A leucine on a helix of the target, a bacterial DUF1064 domain-containing protein, lies within reach of two different loops of the starting nanobody. It belongs to a small nonpolar patch bordered by charged and polar side chains.

Target sequence: MIRDRTKYGAVRTDGFASKREAHRYRELRLLERSGVITGLECQVAFELQAPASTGTLATVGRYIADFVYIENGRKVVEDAKGVRTHLYQWKRRHFEIQYGMPITEV

Starting nanobody: QVQLVESGGGLVQPGGSLRLSCAASGFTISKGVMIWVRQAPGKGPEWIAYIIWGRTKVRDDSTKGRFTISRDNAKNTLYLQMTSLKPEDTALYYCARLHELSSPFKYRGPGTQVTVSS

Folding the sequences together gives this model.
């Protein structure tokens, strides 16, 4: 489920997994208010897909980015959790190959 | 009270270098979100670089590889090192502190003029 938190500017503490994520959100809000970034969204889901034997794309998982925003005309996908589980590392590699863009780790 | 005073601007030839300084008082620069902005004649403000808790970002499109932001915590001073300057870098450069409880750019300096011309 994709959250849209940028419209209201509110920080939902029960919506962040850690103080690290909450702190990063406040930093990004400052940048958004100043116009450095735009379109700040939190907890954004990206489907991870692979071709099935039938030739159709099948969803094999999801990567949930902590933050997504536009900086200097380019989309930024950000992970602020600071924990690199083996599952995350596999999802990161899949995401970067499928979407052709890096995950920025903060 | 918060004050920011920029210096180090001036007239420089294309290809030259300048280091801009932003002396801060009334707050601890290492605990703030600091940003450099420039405004060329007839254009709106353009962010150049920012620093958050020691993490830096320089705008990739117009200044890629030419500008570096840094700070000296002991002097409570922010810097913008500019190299390979071009005429399109001509602008008023100012620093600002971003703060949750105030409007954007409420805390900014008067700026220092950078003019790049042969």
């Amino acid at each position: 489920m994709i959250r849209d938190r940028t419209k209201y500017g509110a920080v939902r503490t029960d919506g962040f997994a850690s103080k690290r994520e909450a702190h990063r959100y406040r930093e990004l809000r400052l940048l958004e208010r100043s116009g450095v970034i735009t379109g700040l969204e939190c907890q954004v889901a990206f489907e991870l897909q692979a071709p099935a034997s039938t030739g159709t794309l099948a969803t094999v998982g999801r990567y949930i980015a902590d933050f997504v925003y536009i900086e200097n005309g380019r989309k930024v996908v950000e992970d602020a959790k600071g924990v690199r589980t083996h599952l995350y590392q596999w999802k990161r590699r899949h995401f970067e190959i499928q979407y052709g863009m890096p995950i920025t780790e903060v | 009270q918060v004050q920011l005073v920029e210096s180090g601007g001036g007239l420089v030839q294309p290809g030259g270098s300048l280091r801009l300084s932003c002396a801060a008082s009334g707050f601890t620069i290492s605990k703030g979100v600091m940003i450099w902005v420039r405004q060329a004649p007839g254009k709106g403000p353009e962010w150049i670089a920012y620093i958050i808790w020691g993490r830096t970002k320089v705008r990739d499109d117009s200044t890629k590889g030419r500008f570096t932001i840094s700070r000296d915590n002991a002097k409570n001073t922010l810097y913008l090192q500019m190299t390979s300057l071009k005429p399109e870098d001509t602008a008023l450069y100012y620093c600002a502190r971003l703060h949750e409880l105030s409007s954007p750019f409420k805390y900014r300096g008067p700026g220092t003029q950078v003019t790049v011309s042969s």

Numbering runs sequentially along each chain and follows no antibody scheme. Every structure and outcome here is a computed view of the interface, with no laboratory measurement behind it.

That leucine is the target's L30, which shares a helical stretch with E27, L31, R33 and S34. Target V36 and N72 lie in loops, and E71 sits on a strand. The binder meets L30 with CDR1 and CDR3, and CDR3 also covers R33 and S34, while CDR2 spans the surface from E27 and L31 to E71. Each round makes one mutation in the parent, the best design so far.

## Round 1: position 50

With Y to F at position 50, the binder is predicted to grip the target less well. In the parent, this CDR2 tyrosine rests against target L31 and V36 and hydrogen-bonds to E71. Phenylalanine keeps the ring but lacks the hydroxyl, so the missing bond is a likely cause, although the mutant cannot be placed reliably enough to check. Y50 stays.

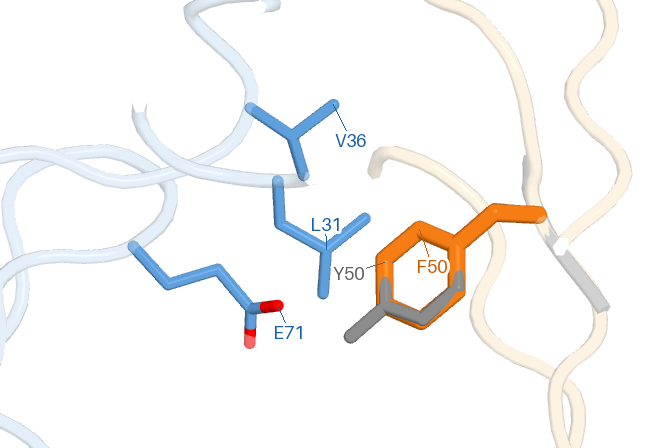
Y to F at position 50, with the old side chain in gray, the new one in orange, and target L31, V36 and E71 in blue. Only one of the repeated predictions is pictured each time, with dashes for its possible hydrogen bonds; only those that persist from model to model count as bonds in the text.

## Round 2: position 98

Following L to R at position 98, the complex is predicted to be less stable. The binder's L98, in CDR3, lies against target L30 and S34. No trustworthy arrangement emerges for the arginine variant, but a long, charged side chain plausibly suits this partly nonpolar spot poorly. The parent keeps its leucine.

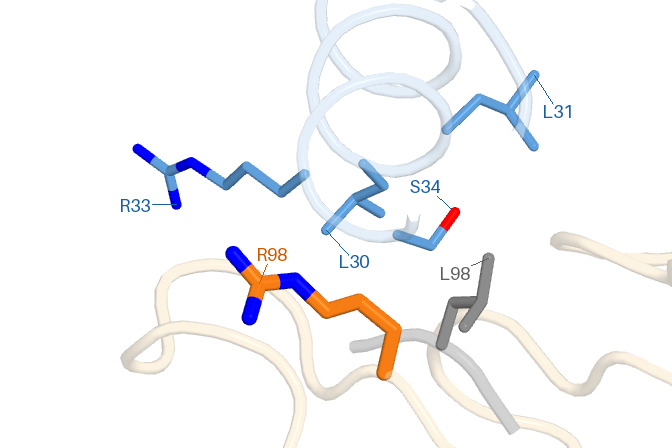
L to R at position 98, shown with target L30, L31, R33 and S34.

## Round 3: position 99

If H to G at position 99 is applied, binding is expected to go down. This CDR3 histidine only grazes target L30 and R33, and the mutant's placement is uncertain, so contacts explain little. Glycine allows a backbone more freedom and may loosen the loop. The mutation is dropped.

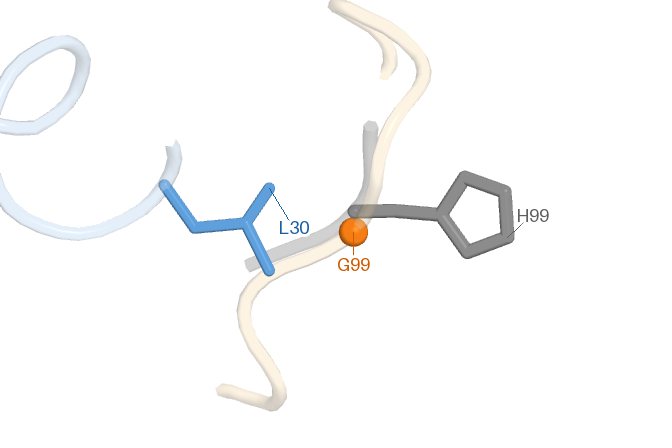
H to G at position 99, beside target L30.

## Round 4: position 53

With W to D at position 53, the modelled grip on the target improves. The CDR2 tryptophan leans on target H23 and hydrogen-bonds to both H23 and E27. Aspartate gives up these contacts and puts a negative charge near E27, which would ordinarily be unfavorable.

A neighbor may account for the gain: binder R55 leaves target V106 and forms a salt bridge with E27. Removing the bulky ring perhaps lets those opposite charges meet. The D53 variant becomes the parent.

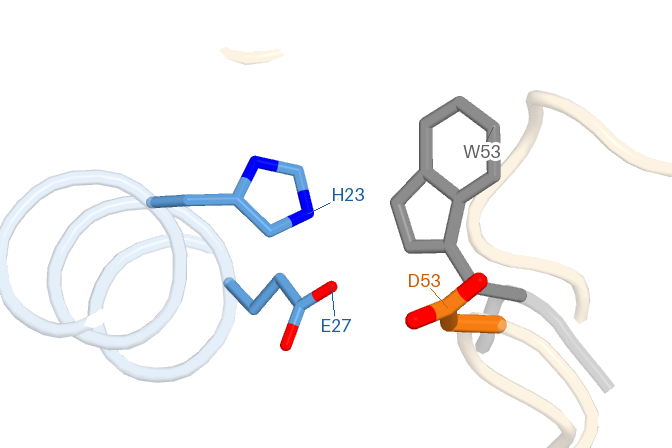
W to D at position 53, with target H23 and E27.

## Round 5: position 33

Following V to L at position 33, the computed complex is less stable. Valine in CDR1 touches target L30, and the longer leucine reaches L31 as well, while binder R59 and D61 pick up contacts with target N72. These additions do not explain the decline, a reminder that more contact need not mean a better fit. V33 is retained.

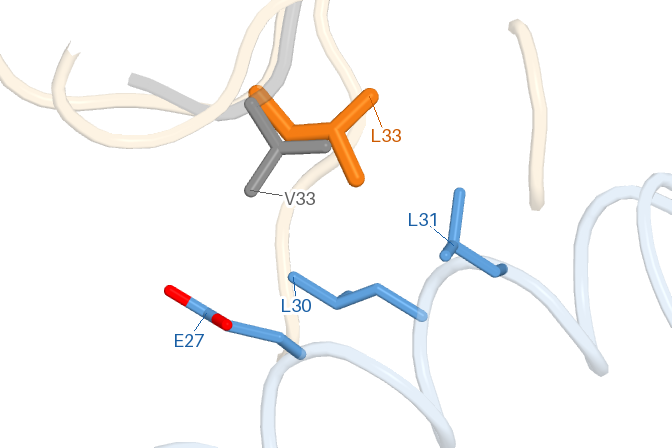
V to L at position 33, near target E27, L30 and L31.

## Round 6: position 55

If R to N at position 55 is applied, predicted binding stays about flat. The CDR2 arginine pairs with target E27 but also sits near the positive charge of target R24. Asparagine makes no lasting contact, and binder D60 gains packing and a backbone hydrogen bond with target N72. The lost attraction may be offset by less repulsion and the new contacts. With no clear gain, R55 remains.

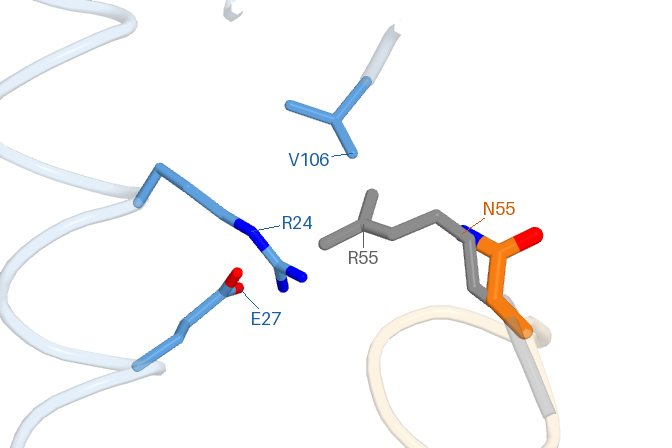
R to N at position 55, with target R24, E27 and V106.

## Round 7: position 98

With L to Y at position 98, the binder is predicted to hold the target more weakly. Tyrosine lies against target R33 and S34 and hydrogen-bonds to the S34 backbone, but gives up leucine's contact with L30. Elsewhere, binder I52 loses its packing against target L31, K57 its packing against E71, and E100 its backbone hydrogen bond to R33. The large ring seems to disturb the fit well beyond its own position, and it is not kept.

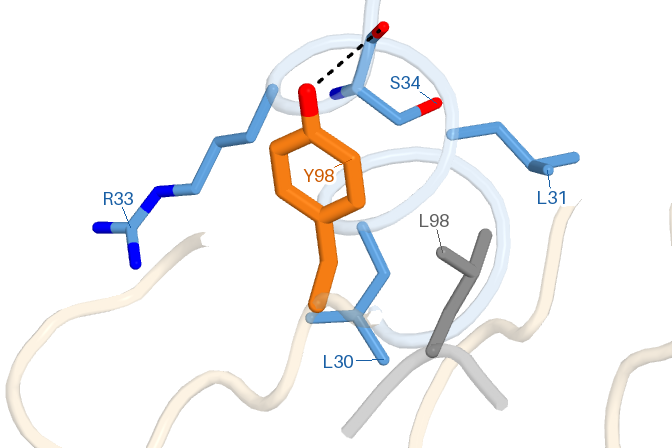
L to Y at position 98, alongside target L30, L31, R33 and S34.

## Round 8: position 59

Following R to S at position 59, the modelled complex is about equally stable. This CDR2 arginine hydrogen-bonds to target N72 in the starting design, but in the current parent it only brushes that residue, as does serine. The long side chain appears to contribute little here. The parent is unchanged.

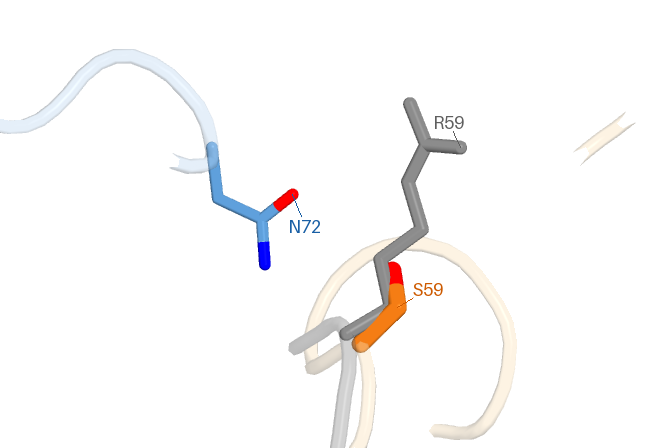
R to S at position 59, beside target N72.

## Round 9: position 52

If I to W at position 52 is applied, binding is expected to fall. The CDR2 isoleucine sits against target E27 and L31. Tryptophan contacts R24 and E27 and hydrogen-bonds to the latter, but leaves L31.

Binder R55 also shifts, losing its salt bridge to target E27, touching V106 and trading the nearby positive charge of R24 for that of R20. Binder W47 gains contact with target E71. The ring is probably too bulky to preserve the parent's arrangement, and the mutation is set aside.

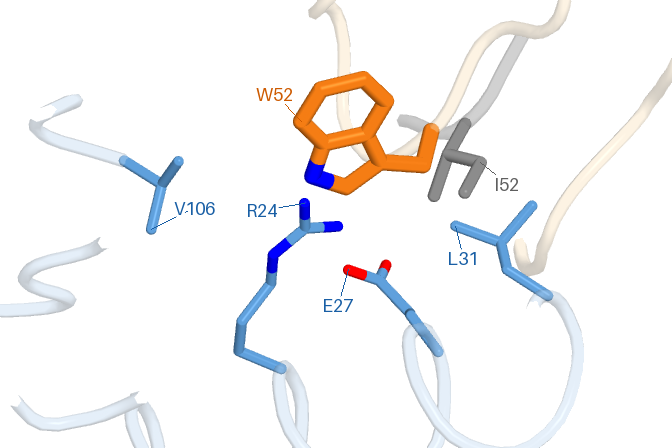
I to W at position 52, with target R24, E27, L31 and V106.

## Round 10: position 105

With F to S at position 105, the predicted grip weakens. The CDR3 phenylalanine rests on target S34, whereas serine finds no steady partner. The adjacent binder P104 also comes away from target R33 and S34, suggesting that the ring helps seat this end of the loop. New contacts from binder R59 and D61 to target N72 do not make up the difference, so F105 stays.

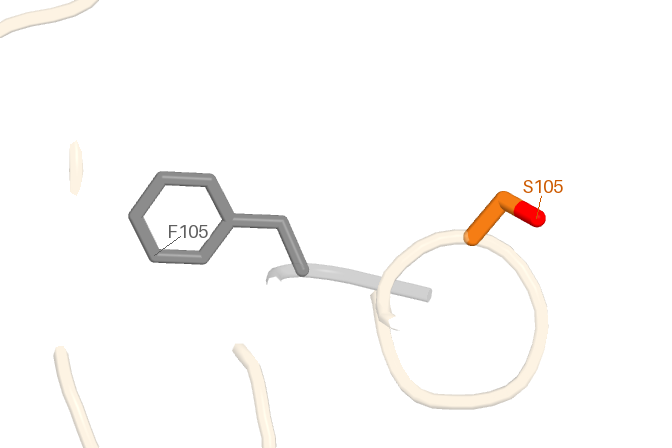
F to S at position 105, with the old binder overlaid on the new pose and no target residue near enough to draw.

## Round 11: position 98

Following L to D at position 98, the complex is predicted to be far less stable. The variant has no dependable modelled structure, so the explanation is an inference from the parent, where leucine covers target L30 and S34. Aspartate offers little nonpolar surface, and stripping water from its charge beside L30 would be costly. Leucine is retained.

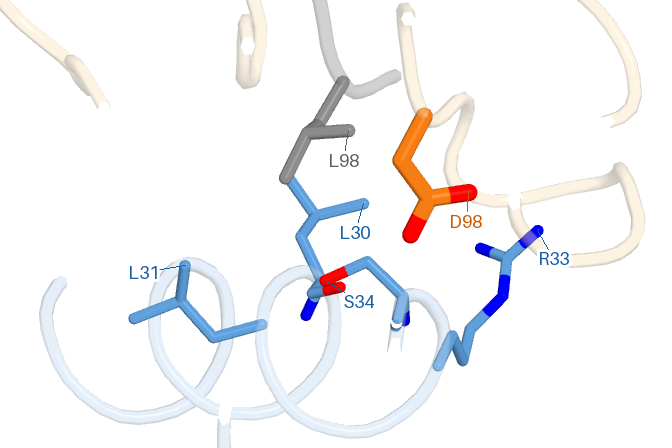
L to D at position 98, near target L30, L31, R33 and S34.

## Round 12: position 52

If I to H at position 52 is applied, computed binding drops sharply. Isoleucine supplies a nonpolar surface against target E27 and L31, and what histidine does there is unclear because the mutant cannot be positioned with confidence. Size alone is an unlikely cause, since the larger tryptophan costs less. A ring that is both rigid and polar may be especially ill suited beside L31. The parent stands.

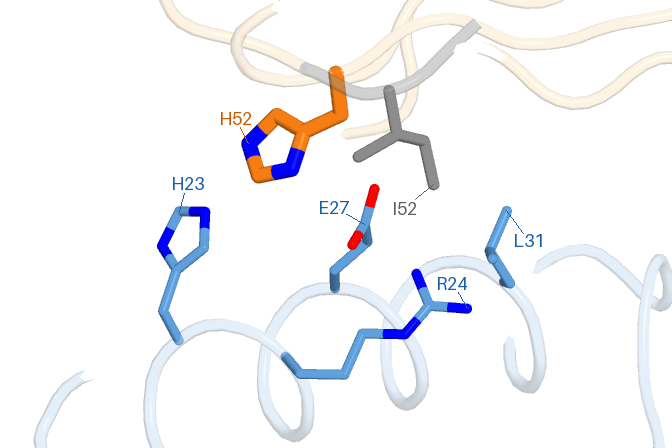
I to H at position 52, with target H23, R24, E27 and L31.

## Round 13: position 104

With P to S at position 104, the binder is expected to grip less firmly. The CDR3 proline nestles against target R33 and S34, while serine keeps no regular contact. Proline also restricts the backbone, so both packing and loop shape may suffer. Binder D60 gains a salt bridge to target R74, D61 meets N72 and L98 reaches L31, but these do not compensate. P104 remains.

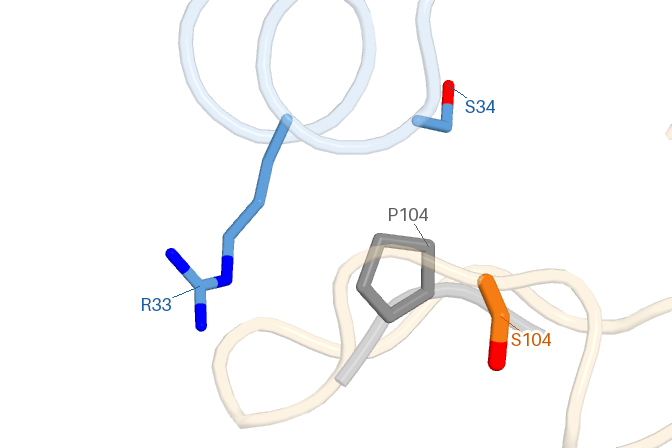
P to S at position 104, beside target R33 and S34.

## Round 14: position 98

Following L to A at position 98, the modelled complex loses stability. Alanine still touches target L30 but no longer reaches S34, while binder D61 gains contact with target N72. Taken with the arginine, tyrosine and aspartate variants, this suggests that the position needs both nonpolar character and roughly leucine's size. L98 is carried forward.

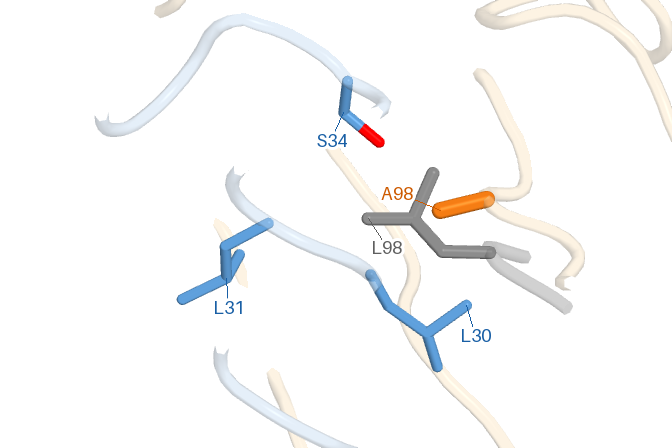
L to A at position 98, with target L30, L31 and S34.

## Round 15: position 57

If K to Y at position 57 is applied, binding is predicted to decline. The CDR2 lysine lies along target E71 and forms a salt bridge with it. Uncharged tyrosine loses both interactions and merely skims target R24. Binder R59 gains a hydrogen bond to target N72, but the charge pair apparently matters more, and K57 stays.

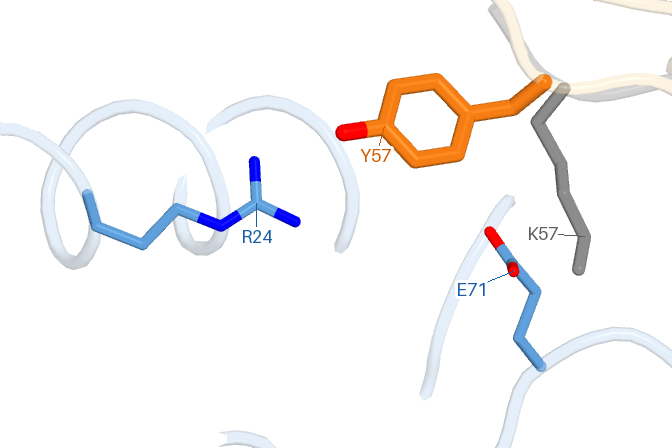
K to Y at position 57, shown with target R24 and E71.

## Round 16: position 52

With I to V at position 52, the binder is predicted to grip the target better. Valine, one carbon smaller, keeps the contact with target E27 and lets go of L31. Meanwhile binder V58 and D60 form backbone hydrogen bonds with target N72, and R55 touches target V106.

The smaller branched side chain may let CDR2 and the adjoining framework settle more closely, a reading that also fits the poorer results with tryptophan and histidine. V52 joins D53 in the new parent.

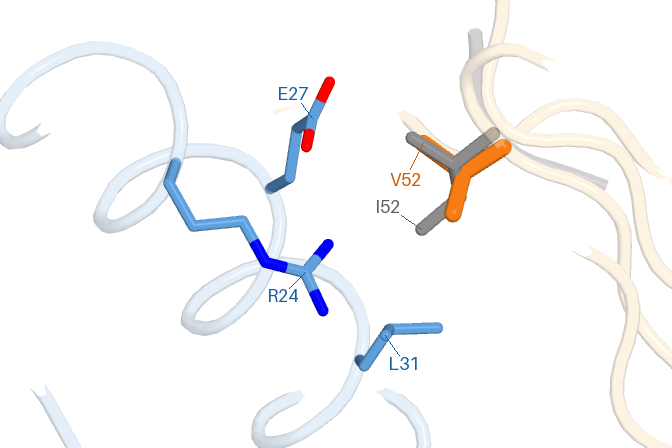
I to V at position 52, near target R24, E27 and L31.

## Round 17: position 99

Following H to V at position 99, the computed complex is more stable. In the current parent, H99 makes a backbone hydrogen bond to target R33, whereas valine only brushes L30. The larger change is at binder L101, which now lies against target R29 and L30 and forms a backbone hydrogen bond to R33. Binder E100 loses its own bond to R33, and binder V33 leaves target L30.

Valine branches close to the backbone and limits its freedom, so it may favor a loop shape that presents L101 to the helix. That would fit the opposite result with flexible glycine. V99 is kept.

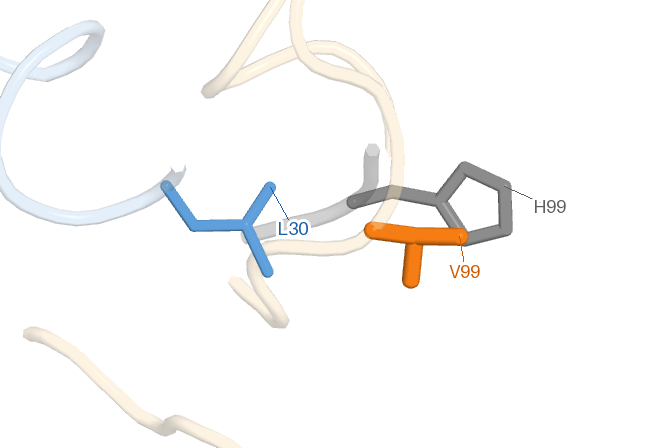
H to V at position 99, beside target L30.

## The resulting design

The best design of the series carries I to V at position 52, W to D at position 53 and H to V at position 99. Its predicted binding is far better than that of the start, and its interface is modelled with confidence.

Final nanobody: QVQLVESGGGLVQPGGSLRLSCAASGFTISKGVMIWVRQAPGKGPEWIAYIVDGRTKVRDDSTKGRFTISRDNAKNTLYLQMTSLKPEDTALYYCARLVELSSPFKYRGPGTQVTVSS

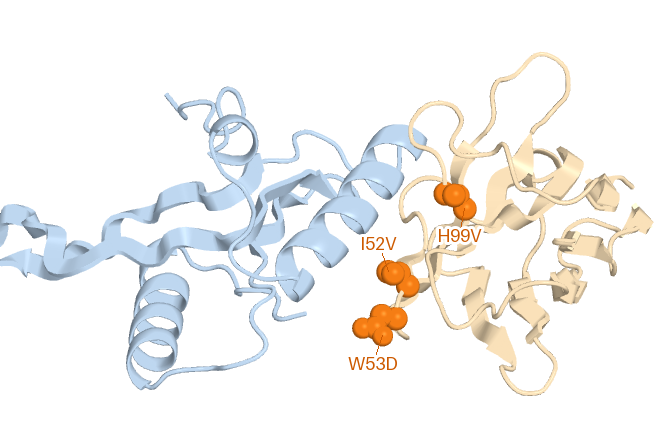
The whole final complex, with the target in pale blue, the binder in pale orange and the side chains that differ from the start as orange spheres.

## What this target wants

Along the target helix from R29 to S34, the predictions favor a well-shaped, nonpolar CDR3 surface. That means leucine at binder position 98 against L30, proline at 104 and phenylalanine at 105 over the end of the helix, and valine at 99, which seems to help L101 engage. Charged, aromatic or very small replacements at 98 are disfavored, aspartate most of all. So are glycine at 99, serine at 104 or 105, and leucine in place of the CDR1 valine at 33.

In CDR2, the predictions favor tyrosine at 50 and lysine at 57, which offer target E71 a hydroxyl and a positive charge. Near target E27 they prefer compact side chains, with valine at 52 and aspartate over tryptophan at 53. Rings at 52 are best avoided, especially histidine. Binder positions 55 and 59 look more forgiving, since each accepts a smaller, neutral polar residue with little change in predicted binding.